Reading a nanobody interface on a DUF5629 protein

The surface covered by the binder is a patch of beta strands and neighbouring loops, where acidic and basic side chains lie close to exposed methionine, tryptophan and leucine. It belongs to a DUF5629 domain-containing protein from Gammaproteobacteria, and the sequence shown may be just one domain of it. The binder is a nanobody of 113 residues. All structures and binding effects described here are computed, and none is measured.

Target sequence: MTTQRYLLDELETADMLEIDGLHAWRFELNENLLDQADLAAEADQPFASEDWVLAVESLDGRTRREWRFSYNAVMEAEPQADGESWRLTTGEGAYQLRCLGAVSASGEDE

Starting binder: QVQLQESGGGLVQAGGSLRLSCAASGNIDSDNPMGWYRQAPGKEREFVAAISRRGTTAYADSVKGRFTISRDNAKNTVYLQMNSLKPEDTAVYYCASNGLEYWGQGTQVTVSS

Modelled complex:
Amino acid sequence: MTTQRYLLDELETADMLEIDGLHAWRFELNENLLDQADLAAEADQPFASEDWVLAVESLDGRTRREWRFSYNAVMEAEPQADGESWRLTTGEGAYQLRCLGAVSASGEDE
Amino acid sequence: QVQLQESGGGLVQAGGSLRLSCAASGNIDSDNPMGWYRQAPGKEREFVAAISRRGTTAYADSVKGRFTISRDNAKNTVYLQMNSLKPEDTAVYYCASNGLEYWGQGTQVTVSS
Repeated sequence: MTTQRYLLDELETADMLEIDGLHAWRFELNENLLDQADLAAEADQPFASEDWVLAVESLDGRTRREWRFSYNAVMEAEPQADGESWRLTTGEGAYQLRCLGAVSASGEDE
Repeated sequence: QVQLQESGGGLVQAGGSLRLSCAASGNIDSDNPMGWYRQAPGKEREFVAAISRRGTTAYADSVKGRFTISRDNAKNTVYLQMNSLKPEDTAVYYCASNGLEYWGQGTQVTVSS
């Protein structure tokens, strides 16, 4: 078990997300891409992709907001000093993401 | 198919309290939270609070510390305890489930100054 924190691990157990302070009423992980990453890991091979791994949807008044983040962007996300949020950077900008209700594989707090 | 029934709205003086209930029936999606949205006259519907089946909560900044969301999983019922009410909390409050696919009819909350 690594002590490195990864956003993807929190996403796999999260109950709810916030993105830039907005409640995300829905999010989705790309299971096909995650399966490919798992296979690479079992073969002791690196894995990288610009295909989406995380899709997030929010409702802001009448405006539906949608974001898609690549595997690479999610894996490169930087944990923030508050211990709760992550900074994702893409070619379109930077985003702050919070995973609510996430639990580690051992059930330990982070 | 999911049906949501809200109750508990009404008229209250500023500083007062109300408790809203939302009884849910049908095929509730455990992967998505249940929650409350509100819409004041002339404004867009806005997020108030949400709670997951495991009890994880989220709140809009404008209600943190004053409102508390809770749920009774055995009854498939979600509650919103609203304390220290302000006139700006006046709105129709809607219960939502299954990733905002299902909505209740709404219950009016009016807070007089």

Positions are numbered sequentially along each chain, not by an antibody scheme. Substitutions are always in the binder, and target residues are marked as such.

At the start, CDR2 gathers around target Asp15 and Met16, with Pro33 of CDR1 also against that methionine. In CDR3, binder Leu100 rests on target Trp25 and Leu59. From the framework, Phe47 meets target His23, and Glu44 forms a salt bridge with target Arg62. Each trial is built on the running best, initially this design, and compared with it.

1. The first trial makes Arg54→Lys in CDR2 and Leu100→Phe in CDR3. The arginine forms a salt bridge with target Asp15 and hydrogen bonds to the backbone of target Thr13 and Gly101; the leucine touches target Trp25 and Leu59. Predicted binding is essentially unchanged, and neither is kept. Lysine preserves the salt bridge without the backbone bonds, while phenylalanine stays on Trp25 and makes a backbone hydrogen bond to target Arg64. Gains and losses may roughly cancel.

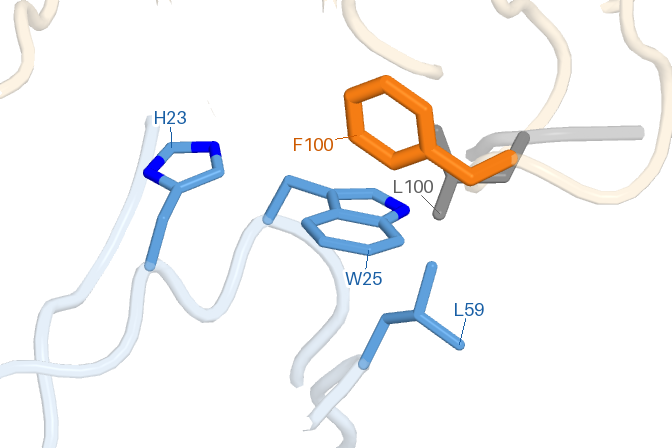
Leu100→Phe near target His23, Trp25 and Leu59, with the old side chain gray, the new one orange and target residues blue. Throughout, dashed lines are the polar contacts of just the one model drawn; some don't hold up in repeat predictions, and the text doesn't count them.

2. Thr56→Leu comes with Gly99→Asp and Leu100→Ile. Thr56, in CDR2, hydrogen bonds to target Asp15 and lies against target Met16 and Leu100. In CDR3, Gly99 only grazes target Trp25, which the binder's leucine covers along with target Leu59. The result is a poorer predicted binder and is dropped. No reliable pose emerges, so we cannot tell which substitution is responsible.

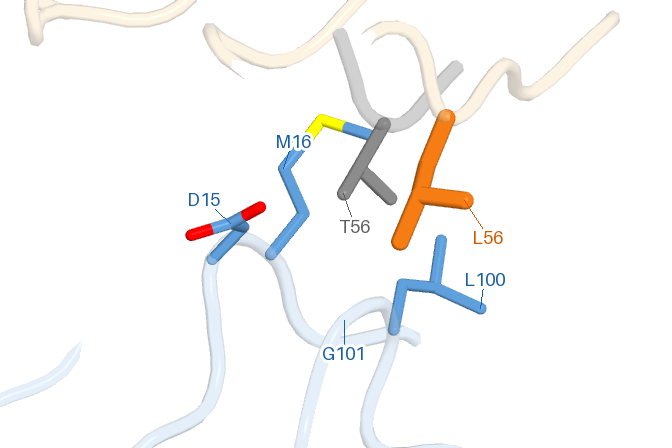
Thr56→Leu beside target Asp15, Met16, Leu100 and Gly101.

3. Gly99→Tyr and Leu100→Gly move the bulk in CDR3 one position along, from the leucine on target Trp25 and Leu59 to the glycine at the edge of Trp25. Predicted binding is about the same, and the starting design stays. Tyrosine now lies against target Trp25 and Arg26, perhaps making up for the missing leucine.

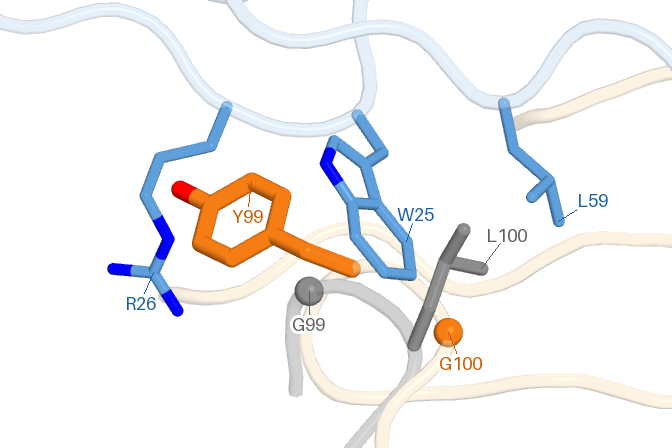
Gly99→Tyr and Leu100→Gly with target Trp25, Arg26 and Leu59.

4. Pro33→Ile in CDR1 and Ala58→Ile in CDR2 replace compact residues that both touch target Met16. The predicted effect is negative, and the pair is discarded. The model cannot place this binder with confidence. Larger, branched side chains may crowd the methionine, although there is no dependable structure to show it.

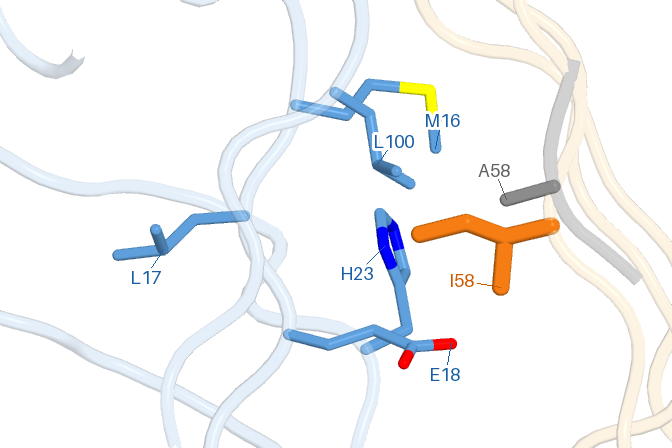
Ala58→Ile among target Met16, Leu17, Glu18, His23 and Leu100.

5. Asn32→Gly changes a CDR1 residue that brushes target Trp25, and Ser52→Glu changes a CDR2 residue hydrogen bonded to target Asp15. Predicted binding is greatly reduced, so neither goes forward. The pose is uncertain. A plausible cause is that glutamate removes a small hydrogen-bond donor and brings negative charge toward the aspartate, though the glycine may contribute.

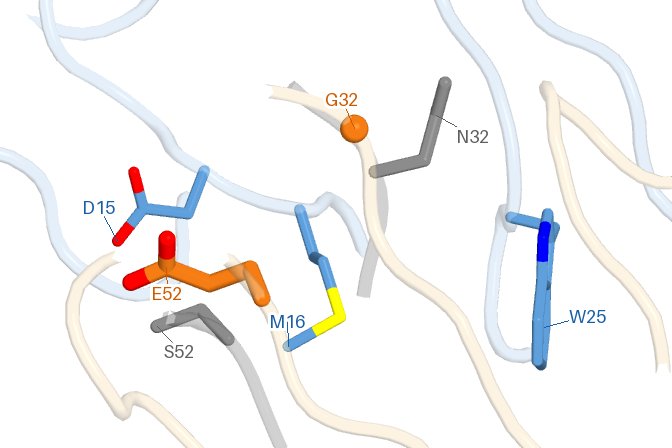
Ser52→Glu and Asn32→Gly with target Asp15, Met16 and Trp25.

6. This trial combines Pro33→Leu, Thr56→Ala and Thr57→Leu. All three original residues touch target Met16, Thr57 only faintly, and Thr56 also reaches target Asp15 and Leu100. By the model, the variant is less likely to bind, and it is set aside. It has no trustworthy pose. Alanine would offer neither threonine's hydroxyl nor as much packing surface, but its effect cannot be separated from that of the leucines.

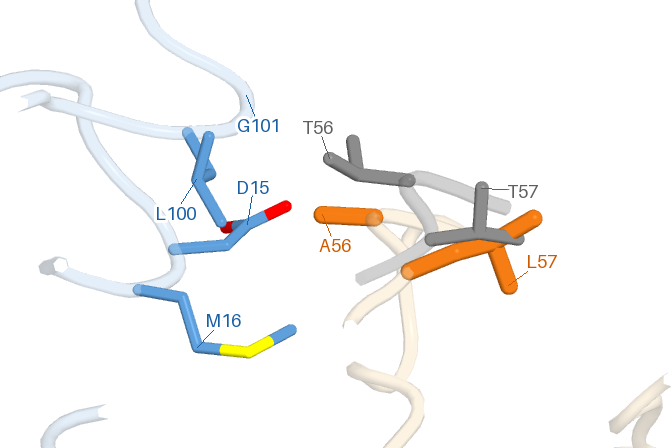
Thr56→Ala and Thr57→Leu near target Asp15, Met16, Leu100 and Gly101.

7. Thr56→Ile and Ala58→Asp alter the CDR2 threonine bonded to target Asp15 and the alanine resting on target Met16. This is a better predicted binder and becomes the running best. Isoleucine gives up the hydrogen bond but fits against target Asp15, Met16, Leu100 and Gly101. Asp58 touches target Met16, Glu18 and Leu100 and hydrogen bonds to target His23. The broader contact apparently outweighs the like charge of nearby Glu18, though the credit belongs to the pair.

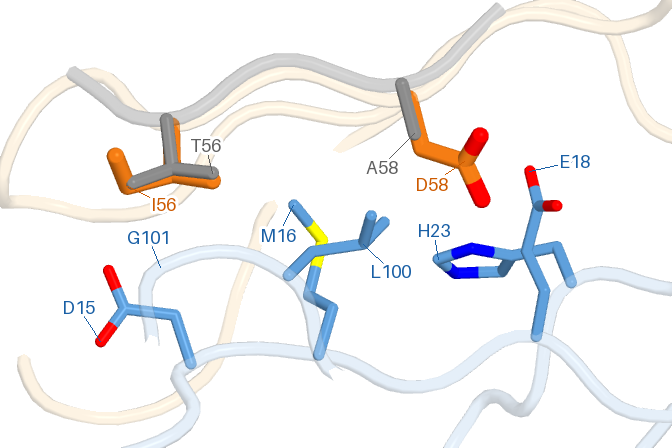
Thr56→Ile and Ala58→Asp with target Asp15, Met16, Glu18, His23, Leu100 and Gly101.

8. Pro33→Asn replaces the proline on target Met16, and Glu101→Asp shortens a CDR3 side chain with no steady target contact. Predicted binding is improved, and both are carried forward. Asn33 hydrogen bonds to the backbone of target Asp15, which proline, lacking a donor, cannot do. Asp101 forms a salt bridge with target Arg26, perhaps because the shorter chain positions its charge better. Either or both could explain the gain.

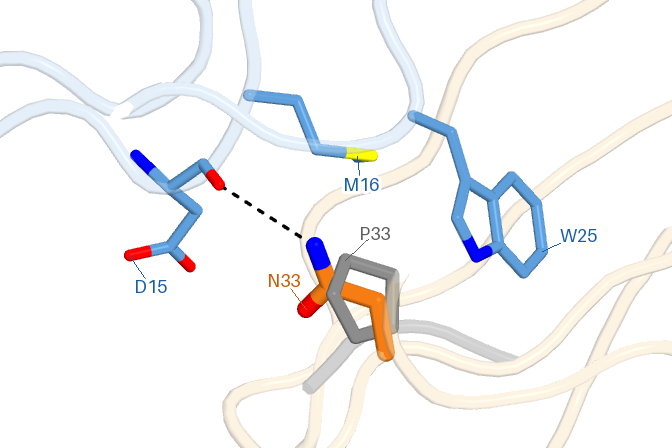
Pro33→Asn beside target Asp15, Met16 and Trp25.

9. Arg54→Ser is paired with Gly99→Arg. Arg54 holds target Asp15 by a salt bridge and bonds to the backbone of target Gly101, while Gly99 skims target Trp25, Arg26 and Arg64. The predicted effect is neutral, leaving the running best in place. Serine hydrogen bonds to Asp15, suggesting that a neutral donor can stand in for the positive charge. Arg99 finds no steady partner, and binder Leu100 leaves target Trp25 and Leu59 at little apparent cost.

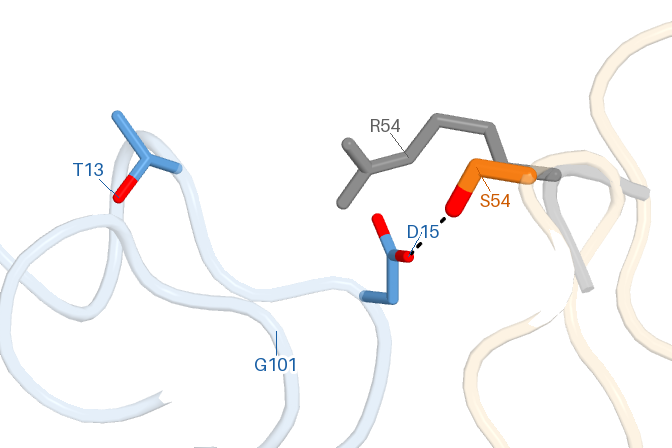
Arg54→Ser with target Thr13, Asp15 and Gly101.

10. Gly35→Ser in CDR1 and Thr57→Pro in CDR2 change marginal residues, the first just touching target Trp25 and the second target Met16 and Leu100. Predicted binding hardly moves, and neither is adopted. Ser35 has no steady contact, and Pro57 stays peripheral. Binder Asn33 loses its backbone hydrogen bond, and Ile56 and Asp58 slip off target Met16; the contacts do not explain why this costs so little.

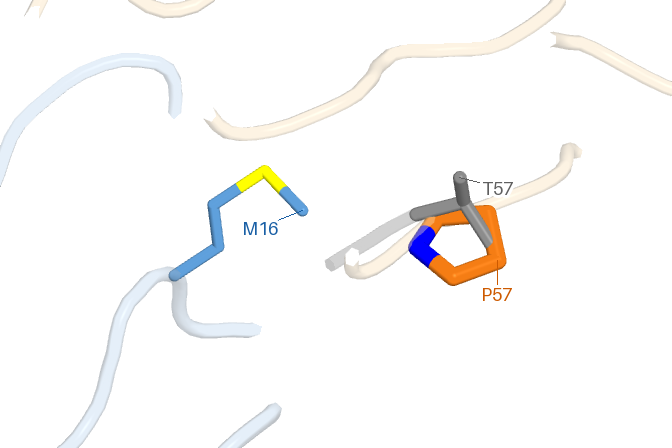
Thr57→Pro next to target Met16.

11. Here the substitutions are Gly35→Ile, Arg54→Phe and Asp101→Glu. Gly35 grazes target Trp25, while Arg54 and Asp101 form salt bridges with target Asp15 and Arg26 respectively. The variant is a much poorer predicted binder and is rejected. Both salt bridges disappear, and Ile35 makes only glancing contact with target His23 and Trp25. Unlike lysine or serine, phenylalanine offers Asp15 no polar partner, which probably accounts for part of the loss.

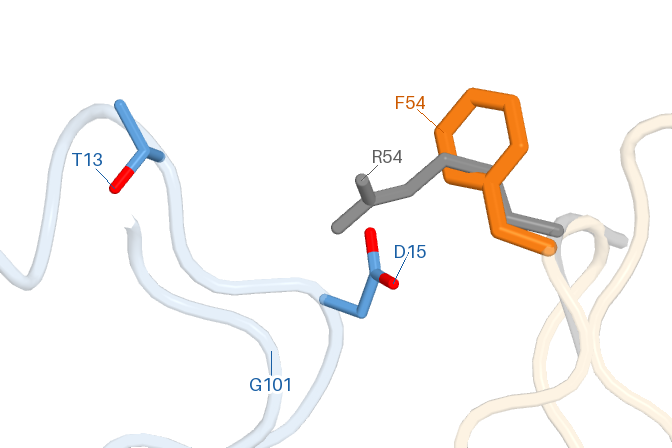
Arg54→Phe near target Thr13, Asp15 and Gly101.

12. Ile56→Lys and Gly99→Glu put charges in place of the isoleucine on target Asp15, Met16, Leu100 and Gly101 and the glycine near target Trp25, Arg26 and Arg64. Predicted binding is reduced, and the running best stands. Lysine keeps the other contacts but loses Asp15, despite its opposite charge. Glu99 pairs with neither arginine, and binder Leu100 comes away from target Trp25 and Leu59. Complementary charges seem to offer little unless geometry brings them together.

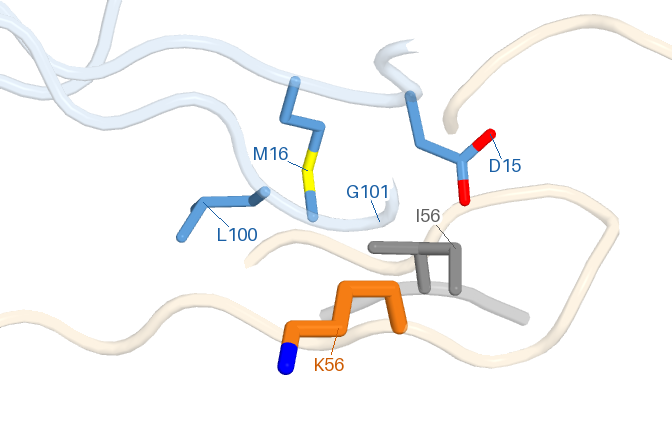
Ile56→Lys with target Asp15, Met16, Leu100 and Gly101.

13. Ser52→Asn and Asp58→Ala change the CDR2 residues that hydrogen bond to target Asp15 and His23 respectively. The predicted effect is strongly negative, and both are dropped. No convincing pose is found. Alanine cannot make the bond to His23, and asparagine, although a donor, may be too large for the serine's place.

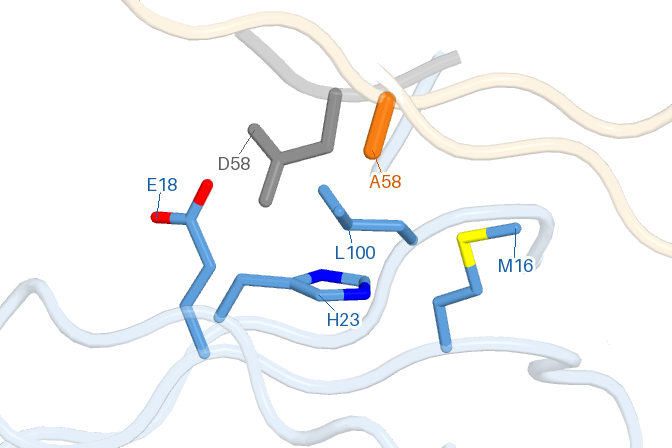
Asp58→Ala among target Met16, Glu18, His23 and Leu100.

14. Ser30→Arg in CDR1 joins Gly99→Val and Leu100→Gly in CDR3. Ser30 has no steady contact, Gly99 lightly touches target Trp25, Arg26 and Arg64, and the leucine lies on target Trp25 and Leu59. The model finds this design more likely to bind, and it becomes the running best. None of the new residues touches the target steadily. Instead, binder Asn98 settles against target Trp25 and hydrogen bonds to its backbone, and binder Asn33 gains contact with target Met16. The benefit seems indirect, perhaps from a reshaped CDR3.

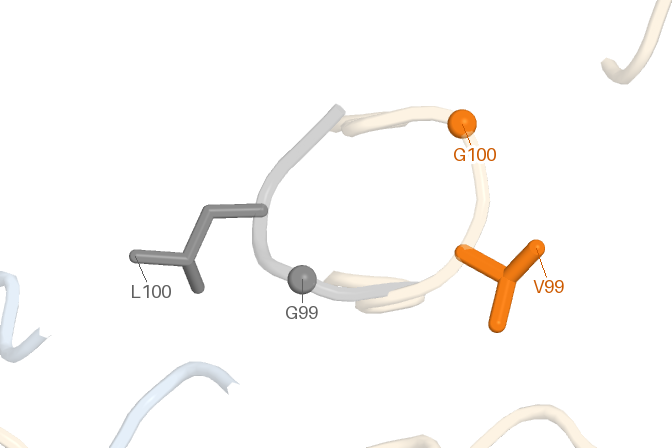
Leu100→Gly and Gly99→Val, with the earlier binder superimposed on this trial's pose and no target residue near enough to draw.

15. Asn33→Gly, Thr57→Val and Ser97→Gly are made together. Asn33 bonds to the backbone of target Asp15 and touches target Met16. Thr57 is at the fringe of target Met16 and Leu100, and Ser97, in CDR3, at the fringe of target Trp25. Predicted binding is sharply reduced, and the set is discarded. The model gives no reliable placement. Losing the asparagine side chain may matter, and the added glycines could loosen the loops.

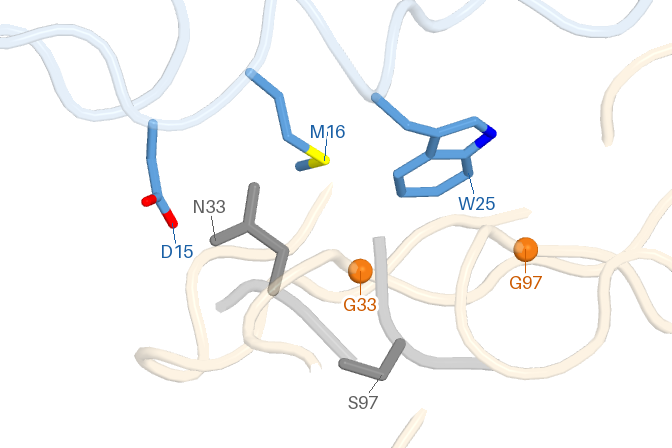
Asn33→Gly and Ser97→Gly with target Asp15, Met16 and Trp25.

16. Asn33→His, Thr57→Ser and Asp58→Lys change the asparagine on target Asp15 and Met16, the peripheral threonine, and the aspartate bonded to target His23 beside target Glu18. This variant is far less likely to bind, by the model, and is not kept. Lys58 gains a salt bridge with Glu18, but loses the His23 bond and approaches the like charge of target Arg98. His33 bonds to target His23 and the Trp25 backbone instead of Asp15. Binder Ile56 loses target Asp15 and Leu100, and binder Asn98 its bond to Trp25. The new pairings seem to come at the expense of the existing fit.

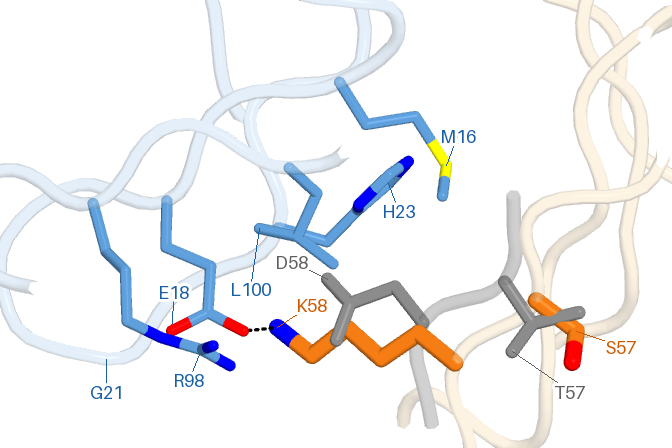
Asp58→Lys and Thr57→Ser near target Met16, Glu18, Gly21, His23, Arg98 and Leu100.

17. Ile56→Tyr accompanies Ala96→Ser and Ser97→Thr in CDR3. Ile56 lies against target Asp15, Leu100 and Gly101, while Ala96 rests on target Trp25 and Ser97 grazes it. The predicted effect is large and negative, so the running best is retained. Tyrosine keeps only Gly101, suggesting that its ring fits this spot poorly. Ser96 and Thr97 behave much like their predecessors, but binder Asn98 loses its bond to the Trp25 backbone, so they may share responsibility.

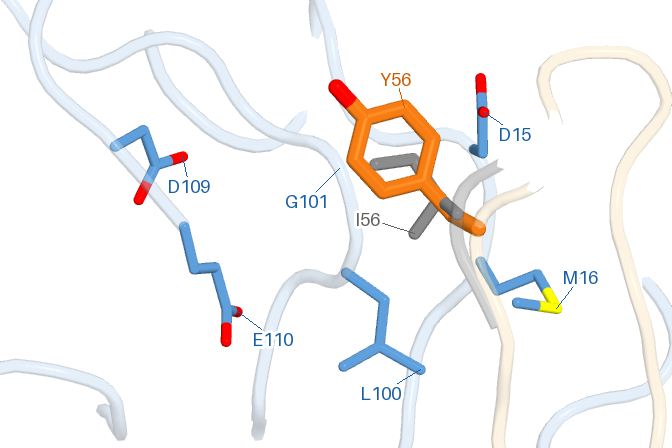
Ile56→Tyr with target Asp15, Met16, Leu100, Gly101, Asp109 and Glu110.

18. Ala50→Val and Ile51→Met in CDR2 come with Asn98→Glu in CDR3. Ala50 touches target Met16, Ile51 barely reaches it, and Asn98 lies against target Trp25, with hydrogen bonds to that residue's backbone and to target Arg26. The result is a far poorer predicted binder and is dropped. Val50 reaches both Met16 and Trp25, Met51 has no steady contact, and Glu98 merely brushes Trp25 and Arg26. The lost asparagine bonds are a likely cause, though valine may also shift the fit.

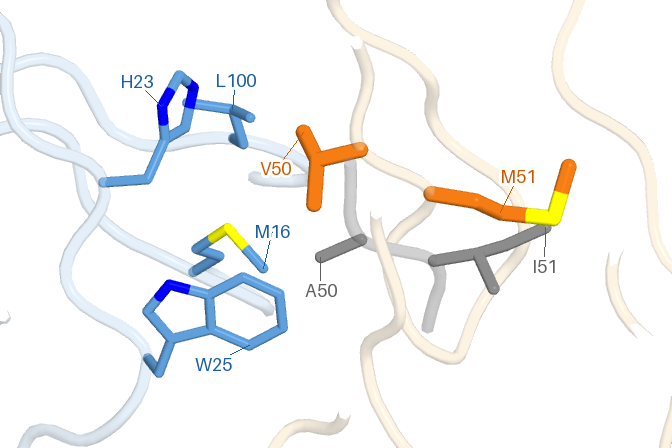
Ala50→Val and Ile51→Met near target Met16, His23, Trp25 and Leu100.

The overall best is the design from trial 14. It carries Ser30→Arg, Pro33→Asn, Thr56→Ile, Ala58→Asp, Gly99→Val, Leu100→Gly and Glu101→Asp, and is a far better predicted binder than the start, with a confidently modelled interface.

Final binder: QVQLQESGGGLVQAGGSLRLSCAASGNIDRDNNMGWYRQAPGKEREFVAAISRRGITDYADSVKGRFTISRDNAKNTVYLQMNSLKPEDTAVYYCASNVGDYWGQGTQVTVSS

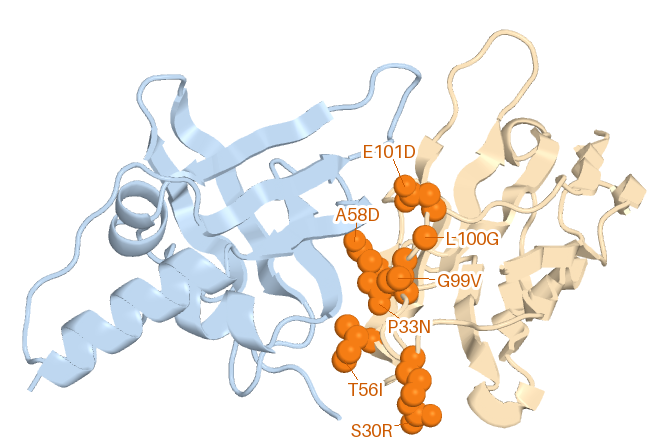
The whole final complex, with the target pale blue, the binder pale orange and side chains that differ from the start as orange spheres.

What does this target want from a binder? Because substitutions were always made in groups, the preferences are inferences. Around target Asp15 and Met16, the predictions favor compact polar residues, Asn33 and Ser52, with Ala50 against the methionine and a donor or positive charge at binder position 54. At 56 they favor isoleucine, beta-branched like the original threonine, against target Leu100 and Gly101. At 58 they favor an aspartate that can bond to target His23, even with target Glu18 close by.

Around target Trp25 and Arg26, the favored arrangement has binder Asn98 bonding to the backbone and Asp101 supplying a hydrogen bond and a salt bridge, with no need for bulk at binder position 100. Binder Tyr37, Ala96 and Trp103 add packing on the tryptophan. Framework Phe47 meets target His23 and Glu44 meets target Gly61 and Arg62, though neither was varied.

The predictions argue against enlarging binder Ser52, placing bulky residues or glycine at 33, phenylalanine at 54, leucine, alanine, lysine or tyrosine at 56, isoleucine or lysine at 58, and acidic residues at 98 or 99. Above all, they discourage adding a charge simply because its opposite lies nearby, when doing so disturbs close packing and well-placed hydrogen bonds.